Biochemist: What is the target, and where is the site?

Structural biologist: It is a bacterial VOC domain-containing protein, or possibly one domain of it. The modelled site consists mostly of helices and loops.

Biochemist: The target's sequence is: MIHHVQIACPEGAEDRMRAFYTGVLGWHELPKPPLLAARGGCWFAVPGGGELHVGVESDFRAARKAHPAFVVDIDAVGSALIQAGSPVRWADPAEIPGRGRFHTDDPVGNRLEFLEAER

The starting binder, a nanobody numbered sequentially along its chain, is: QVQLQESGGGLVQPGGSLRLSCAASGFSIANSRMSWVRQAPGEGREWVSSIRGFGGFKYYADSVKGRFTIARDNVKNTLYLLMDSLKSDDTAVYYCAKKKASLTRPSGPDYWGQGTQVTVSS

This is the structural model for those sequences.
């Protein structure tokens, strides 16, 4: 099992990340241990288990291809993203038969993938 | 309040056909993942078919592919299961189910109807 996925954001972007991951996606923010809290960033609980860790990176650039993928209720998450004005780029359902999925971008340009649980 | 009411079950001979209906209220079926699930006497529940909220993509268990068709009528807010070439193994209580939408639960609990009995017997 994966314990967490680390992504990055620019310095000062933490509140934008909270607005997206908690405000739009509904993920609970996790407390950071005191010694790590001084580094900035923010941690979130992932639906179904595991954690997303957002770390501050001074020369941040979003990856062009690398991205995490999360199993979610894609109808609920897709609707929340559309309502918030985030892109929802549906994949061709023939690519992975029986699993709906789409990509989006978080506020700083990290690519994310969401896919439904198996039937 | 979400409510699901199945109907259309009955007694039918092998090779026969039935159409099950599920009247939905309290939500729009156009935006919901809907499923049919059946339970034979003494057995666990068996997933039969689903239709996705977005795009209307349809899924079938191998045991029913080519014989059953899931459909919905968004105007009547009603889900259907068209069953053809029925076999004795299809005898079961058939339930309509809706996944409870959740941003934080990838596999949420379902809302269920009361079920409708289908009996395939010579």
């Amino acid at each position: 099992m994966i314990h967490h996925v680390q992504i990055a954001c620019p310095e000062g972007a933490e509140d934008r990340m909270r607005a997206f991951y908690t405000g739009v996606l509904g993920w609970h923010e996790l407390p950071k241990p005191p010694l790590l809290a001084a580094r900035g960033g923010c941690w979130f609980a992932v639906p179904g288990g595991g954690e997303l860790h957002v770390g501050v990176e001074s020369d941040f650039r979003a990856a062009r291809k690398a991205h995490p993928a999360f199993v979610v209720d894609i109808d609920a998450v897709g609707s929340a993203l559309i309502q918030a004005g985030s892109p929802v780029r549906w994949a061709d359902p023939a690519e992975i038969p029986g699993r709906g999925r789409f990509h989006t971008d978080d506020p700083v340009g990290n690519r994310l993938e969401f896919l439904e649980a198996e039937r | 309040q979400v409510q699901l009411q199945e109907s259309g079950g009955g007694l039918v001979q092998p090779g026969g056909s039935l159409r099950l209906s599920c009247a939905a209220s309290g939500f729009s079926i156009a935006n919901s993942r809907m499923s049919w699930v059946r339970q034979a006497p003494g057995e666990g529940r068996e997933w039969v078919s689903s239709i996705r909220g977005f795009g209307g993509f349809k899924y079938y268990a191998d045991s029913v592919k080519g014989r059953f068709t899931i459909a919905r009528d968004n105007v009547k807010n009603t889900l259907y299961l068209l069953m053809d070439s029925l076999k004795s193994d299809d005898t079961a209580v058939y339930y309509c189910a809706k996944k409870k939408a959740s941003l934080t639960r990838p596999s949420g609990p379902d809302y269920w109807g009361q079920g409708t009995q289908v009996t395939v017997s010579s």

Structural biologist: Every structure and binding change here is computed by a prediction model, and none is measured.

Biochemist: The first step is F54M in the binder's CDR2. The starting design has no reliable pose, so F54 has no contacts to assign. Is this variant going to bind worse?

Structural biologist: No, about equally, by prediction. It cannot be placed with confidence either, and the starting design remains the running best.

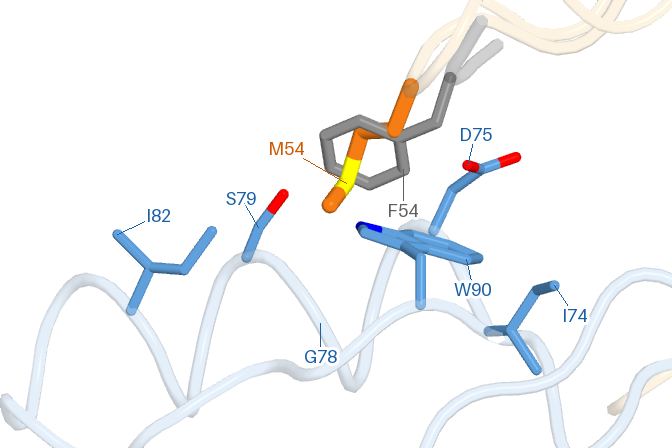
F54M near target D75, I82 and W90, with the old side chain gray, the new one orange and target residues blue. Only one of the repeated predictions is pictured each time, with dashes for its possible hydrogen bonds; only those that persist from model to model count as bonds in the text.

Biochemist: In what direction, if any, would F57R and Y59R in CDR2, with L103M in CDR3, move binding? Their starting contacts are also unknown.

Structural biologist: Downward, in the prediction, so the set is dropped. There is no trustworthy pose to explain why.

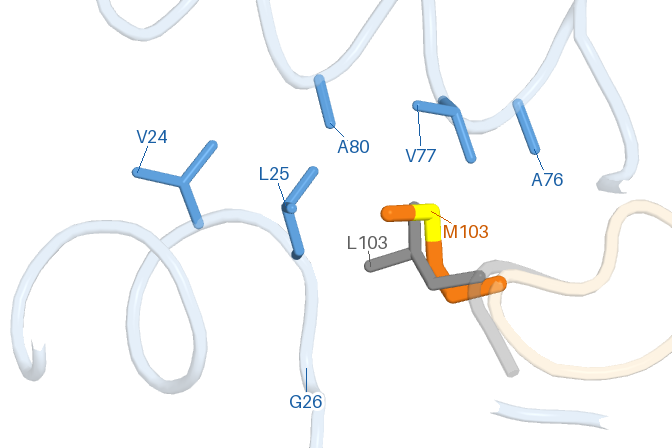
L103M beside target L25, A76 and V77.

Biochemist: Might D110Y, in CDR3 of the same unplaced design, make it a weaker binder?

Structural biologist: Not weaker; predicted to be stronger, in fact, and it becomes the running best. The nanobody now has a defined pose, yet Y110 makes no consistent contact with the target, so contacts don't explain the gain.

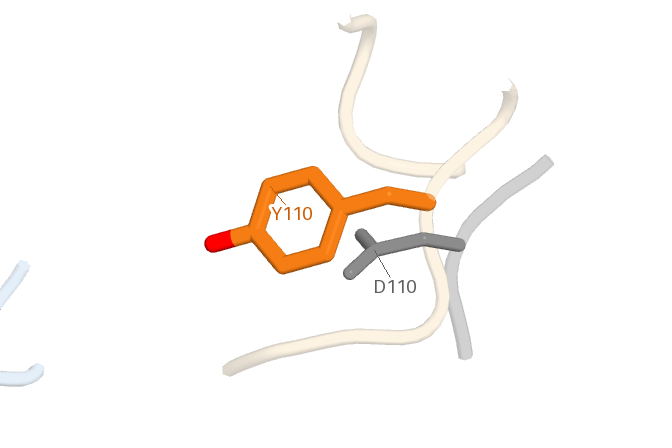
D110Y, with no target residue near enough to draw.

Biochemist: Next come R52S, K100R and S102M. Binder R52 lies against target I74 and forms a salt bridge with target E116. In CDR3, K100 grazes target D73, and S102 has a backbone hydrogen bond to it. Do these substitutions hurt binding?

Structural biologist: Yes, they hurt predicted binding badly and are discarded. The pose becomes uncertain. Losing the salt bridge is a plausible cause, though the three changes aren't separated.

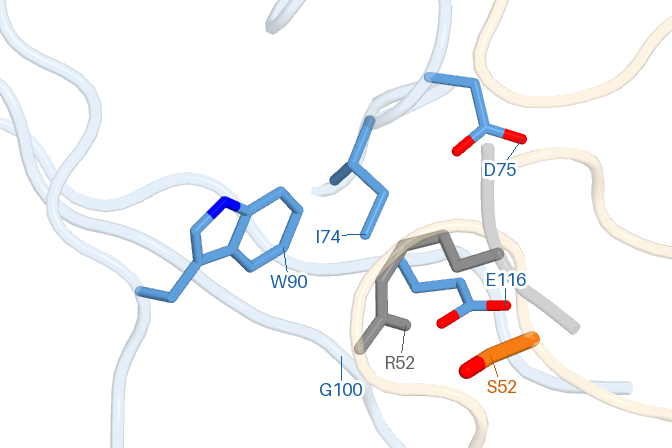
R52S among target I74, D75, W90 and E116.

Biochemist: Take N31F in CDR1, with G53P and F54Y. Binder N31 and G53 just brush target D75, while F54 has a backbone hydrogen bond to it and rests on target I82 and W90. Will this variant bind worse?

Structural biologist: Yes, worse, as modelled, so it isn't kept. No dependable pose emerges, and I can't single out a culprit.

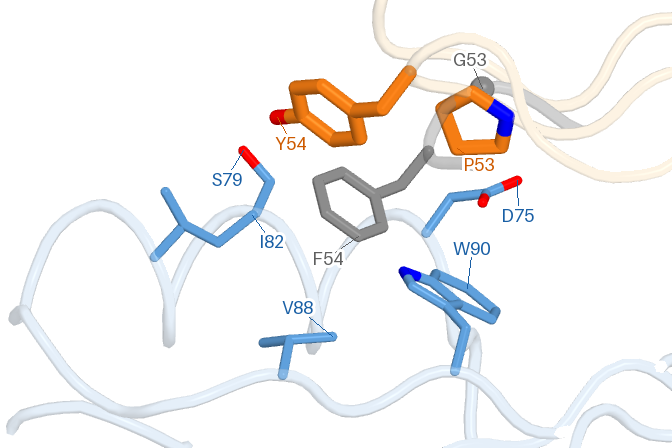
F54Y and G53P laid onto the earlier design's pose, near target D75, I82 and W90.

Biochemist: Now F54M, G55N and F57Y. Binder F54 has those same contacts, G55 skims target W90, and F57 sits against target W90 and P93. Which way would binding move?

Structural biologist: Upward, in the model, and all three join the running best. M54 lies along target D75, G78, S79 and W90, N55 presses on that tryptophan, and Y57 keeps the old ring's partners. Binder R33 loses a backbone hydrogen bond to target D75. CDR2 may fit better around the tryptophan, but the credit belongs to the set; F54M alone made little difference in the starting design.

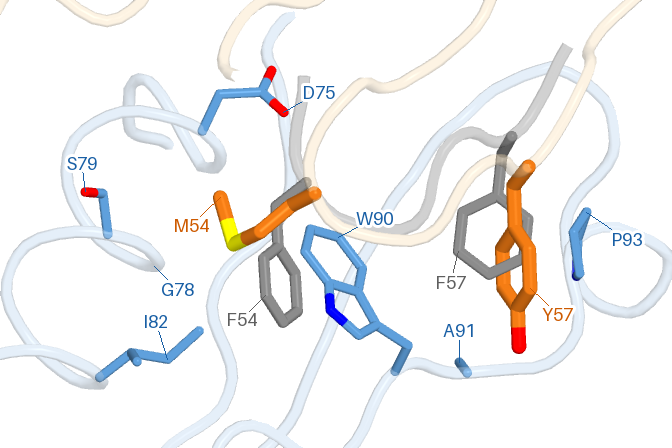
F54M and F57Y with target D75, G78, S79, W90 and P93.

Biochemist: Consider G53F, N55A and Y57F. Binder G53 has no stable contact, N55 and Y57 meet target W90, and Y57 also meets target P93. I wonder whether these make a weaker binder.

Structural biologist: Yes, a weaker one is predicted, and the running best stands. F53 reaches target D75, while A55 and F57 retain their predecessors' partners. The contacts give no clear reason, though lost polar groups or added bulk could matter.

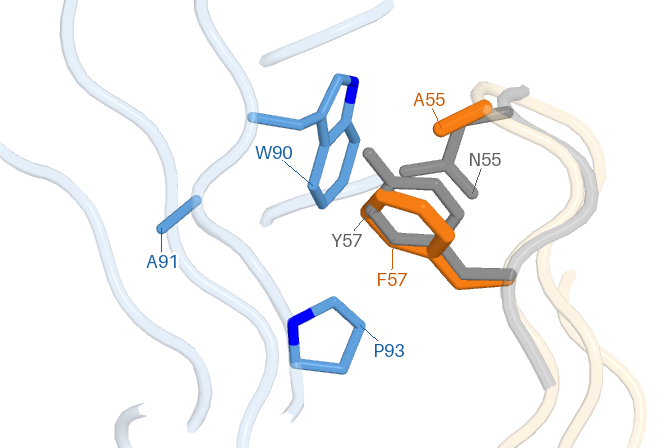
Y57F and N55A beside target W90, A91 and P93.

Biochemist: Does G53P alone, replacing that glycine with no regular partner, hurt binding?

Structural biologist: No, predicted binding is essentially unchanged, so glycine stays. P53 touches target D75 and the binder's framework W47 reaches target G98, but binder R52 loses its packing against target D75. These shifts may cancel.

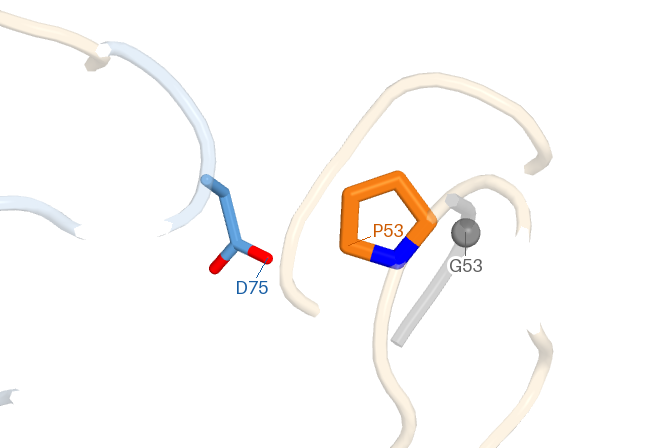
G53P next to target D75.

Biochemist: Next are R52G, L103F and S107N. Binder R52 leans on target I74, D75 and W90, with salt bridges to D75 and E116. In CDR3, L103 covers target A76 and V77, and S107 grazes target A117. Is this variant going to bind worse?

Structural biologist: Yes, far worse by prediction, and it is set aside. Its placement is unreliable. Glycine cannot make either salt bridge, a likely cause, though the other substitutions may contribute.

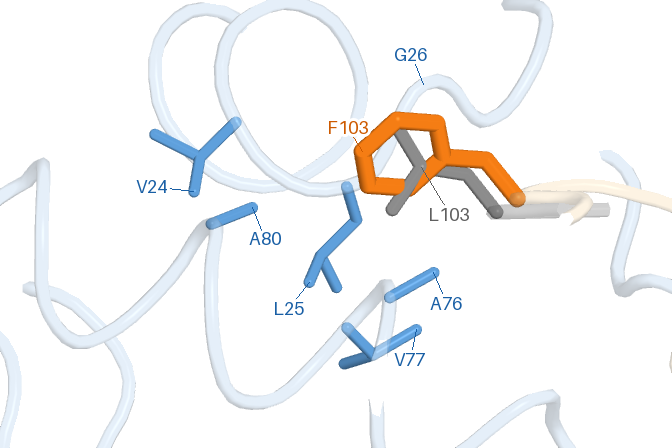
L103F near target L25, A76, V77 and A80.

Biochemist: G108P replaces a CDR3 glycine that lacks a lasting contact. In what direction would it move binding?

Structural biologist: No direction; predicted binding stays put, as does the running best. P108 settles on target D73, and binder R33, W47 and K99 gain contacts. However, binder T104 and P106 come away from target P47 and V72 respectively, perhaps an even trade.

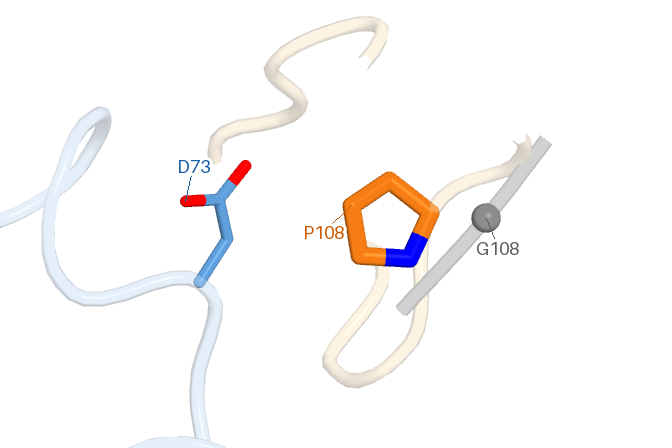
G108P beside target D73.

Biochemist: Now R33S, T104M and G108P together. In CDR1, R33 forms a salt bridge with target E116 and lies near target R119, also positive. Binder T104 rests on target P47, and G108 has no regular partner. Is this a weaker binder?

Structural biologist: Stronger, in fact, as modelled, and all three carry forward. S33 hydrogen-bonds to target D75, M104 meets target P47, and P108 meets target D73. Binder W47 and Y59 gain target G98 and R99 respectively, although binder R52 now sits near target R119. Since G108P alone is neutral, the gain probably needs at least one of its companions.

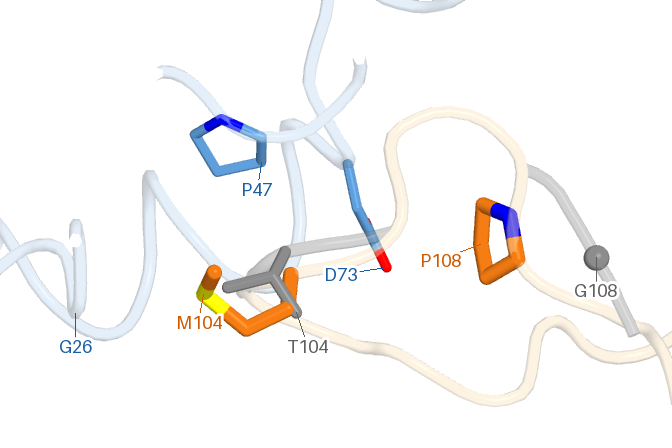
T104M and G108P with target G26, P47 and D73.

Biochemist: In CDR3, A101 lightly touches target D73 and A76. Does A101N hurt binding?

Structural biologist: No, it is predicted to help, and enters the running best. N101 only brushes target D73, D75 and A76, and binder K99 loses its packing against target D75. An amide might suit this acidic patch, but the contacts don't establish that.

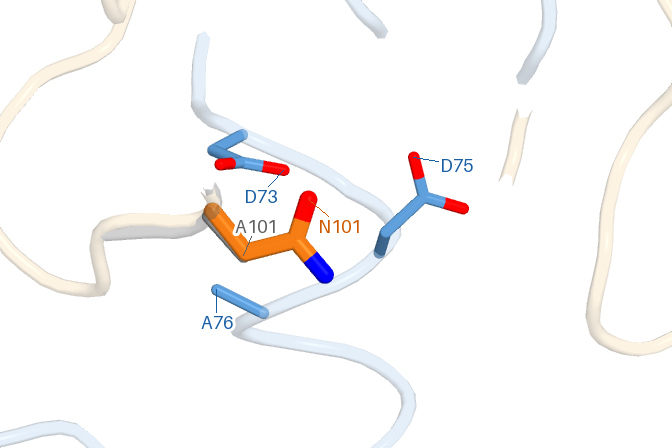
A101N near target D73, D75 and A76.

Biochemist: R52N replaces the CDR2 arginine that lies against target I74, D75 and W90, near R119, and pairs with target D75 and E116. Will it bind worse?

Structural biologist: Yes, far worse in the prediction, so arginine stays. No clear pose remains. This step isolates the position: asparagine is probably too short, and lacks the charge to link the two acids.

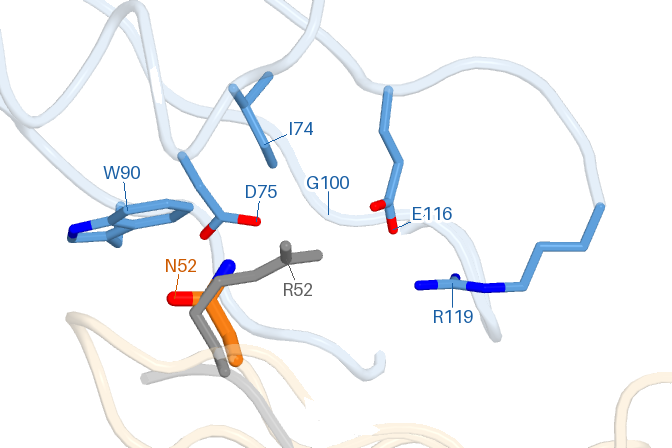
R52N laid onto the earlier design's pose, among target I74, D75, W90, E116 and R119.

Biochemist: Binder N55 rests on target W90. Which way would N55I move binding?

Structural biologist: Sharply downward, as computed, and it is dropped. I55 still meets the tryptophan, and binder M54 gains target I82. But binder R52, while gaining packing against target E116, loses target I74 and its salt bridge to D75, and binder W47 leaves target G98. The branched side chain may shift how CDR2 sits.

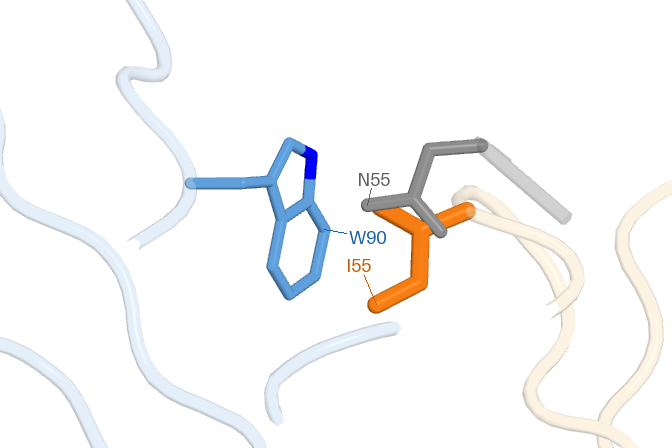
N55I beside target W90.

Biochemist: In CDR3, S107 only skims target A117. Might S107D make a weaker binder?

Structural biologist: Not weaker, just equivalent in the model, so serine stays. D107 sits more closely against target A117 but forms no salt bridge, which may be why it adds little.

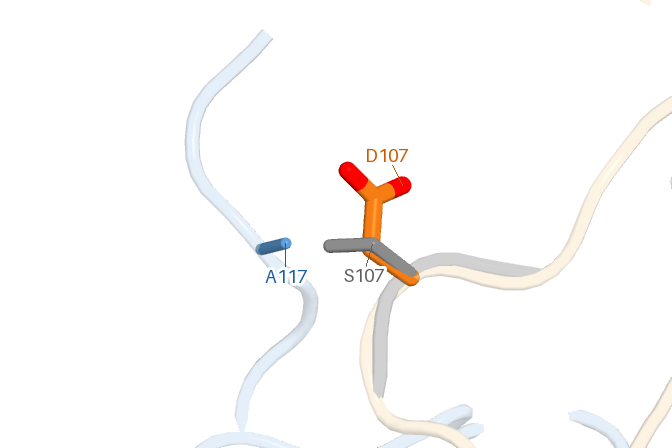
S107D next to target A117.

Biochemist: Binder S33 hydrogen-bonds to target D75. Does S33H hurt?

Structural biologist: No, predicted binding is essentially unchanged, and the running best holds. H33 lies against that aspartate instead, binder K99 shifts its packing from target D73 to D75, and binder P106 leaves target V72. The hydrogen bond seems replaceable.

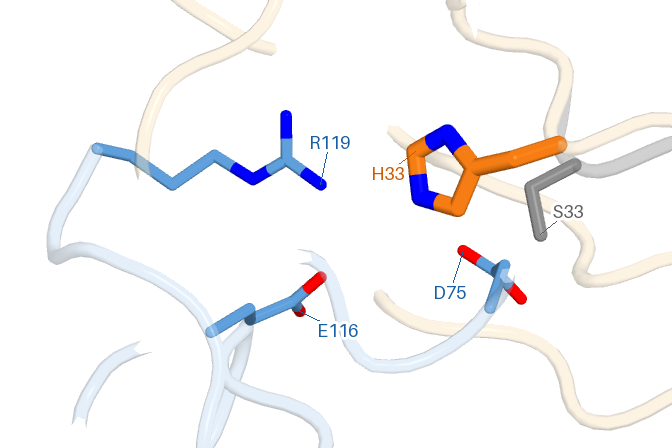
S33H near target D75, E116 and R119.

Biochemist: In CDR2, Y59 lies across target P93, G98, R99 and G100. Is the Y59G variant going to bind worse?

Structural biologist: Yes, worse by prediction, so tyrosine stays. G59 keeps none of those contacts, binder W47 leaves target G98, and binder R52 loses its salt bridge to target D75. New contacts from binder M54, K99 and N101 apparently can't make up for the ring's broad cover of that loop.

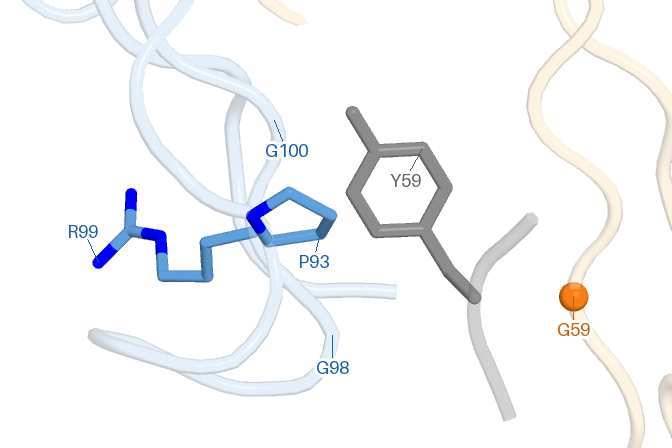
Y59G with target P93, G98, R99 and G100.

Biochemist: Take N55F, K58H and S102R. Binder N55 meets target W90, K58 grazes target P93, and S102 has its backbone hydrogen bond to target D73. In what direction would binding move?

Structural biologist: Steeply downward, in the model, and the set is rejected. The pose is uncertain. A bulky hydrophobic residue at 55 is suspect, given N55I, but isn't isolated here.

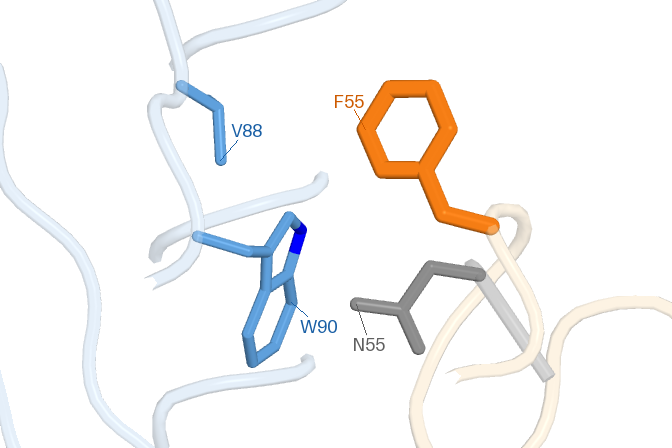
N55F beside target V88 and W90.

Biochemist: Which design is best overall?

Structural biologist: The one carrying R33S, F54M, G55N, F57Y, A101N, T104M, G108P and D110Y. It is predicted to bind far better than the start, with a confidently modelled interface.

Its sequence is: QVQLQESGGGLVQPGGSLRLSCAASGFSIANSSMSWVRQAPGEGREWVSSIRGMNGYKYYADSVKGRFTIARDNVKNTLYLLMDSLKSDDTAVYYCAKKKNSLMRPSPPYYWGQGTQVTVSS

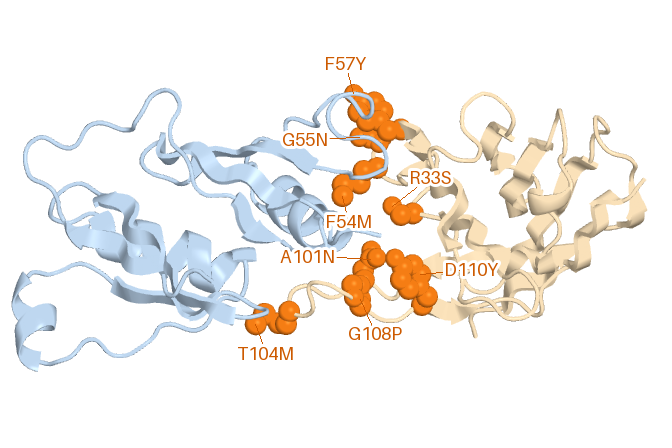
The final complex, with the target pale blue, the binder pale orange and side chains that differ from the start as orange spheres.

Biochemist: So what does this target want from a binder?

Structural biologist: The predictions favor positive and polar partners for its acids. Binder R52 bridges target D75 and E116, binder K99 pairs with target D73 and D75, and binder S33 and the S102 backbone add hydrogen bonds. They favor binder M54, N55 and Y57 as a set around target W90, and tyrosine at 59, with framework W47, on the loop around target G98. In CDR3, nonpolar L103, M104, P106 and P108 extend the packing. N101 and Y110 help for reasons the contacts leave unclear.

Proline at binder 53, histidine at 33 and aspartate at 107 are tolerated without gain. The predictions argue against replacing R52 with a short neutral residue, putting a bulky hydrophobic side chain at 55, or removing the ring at 59.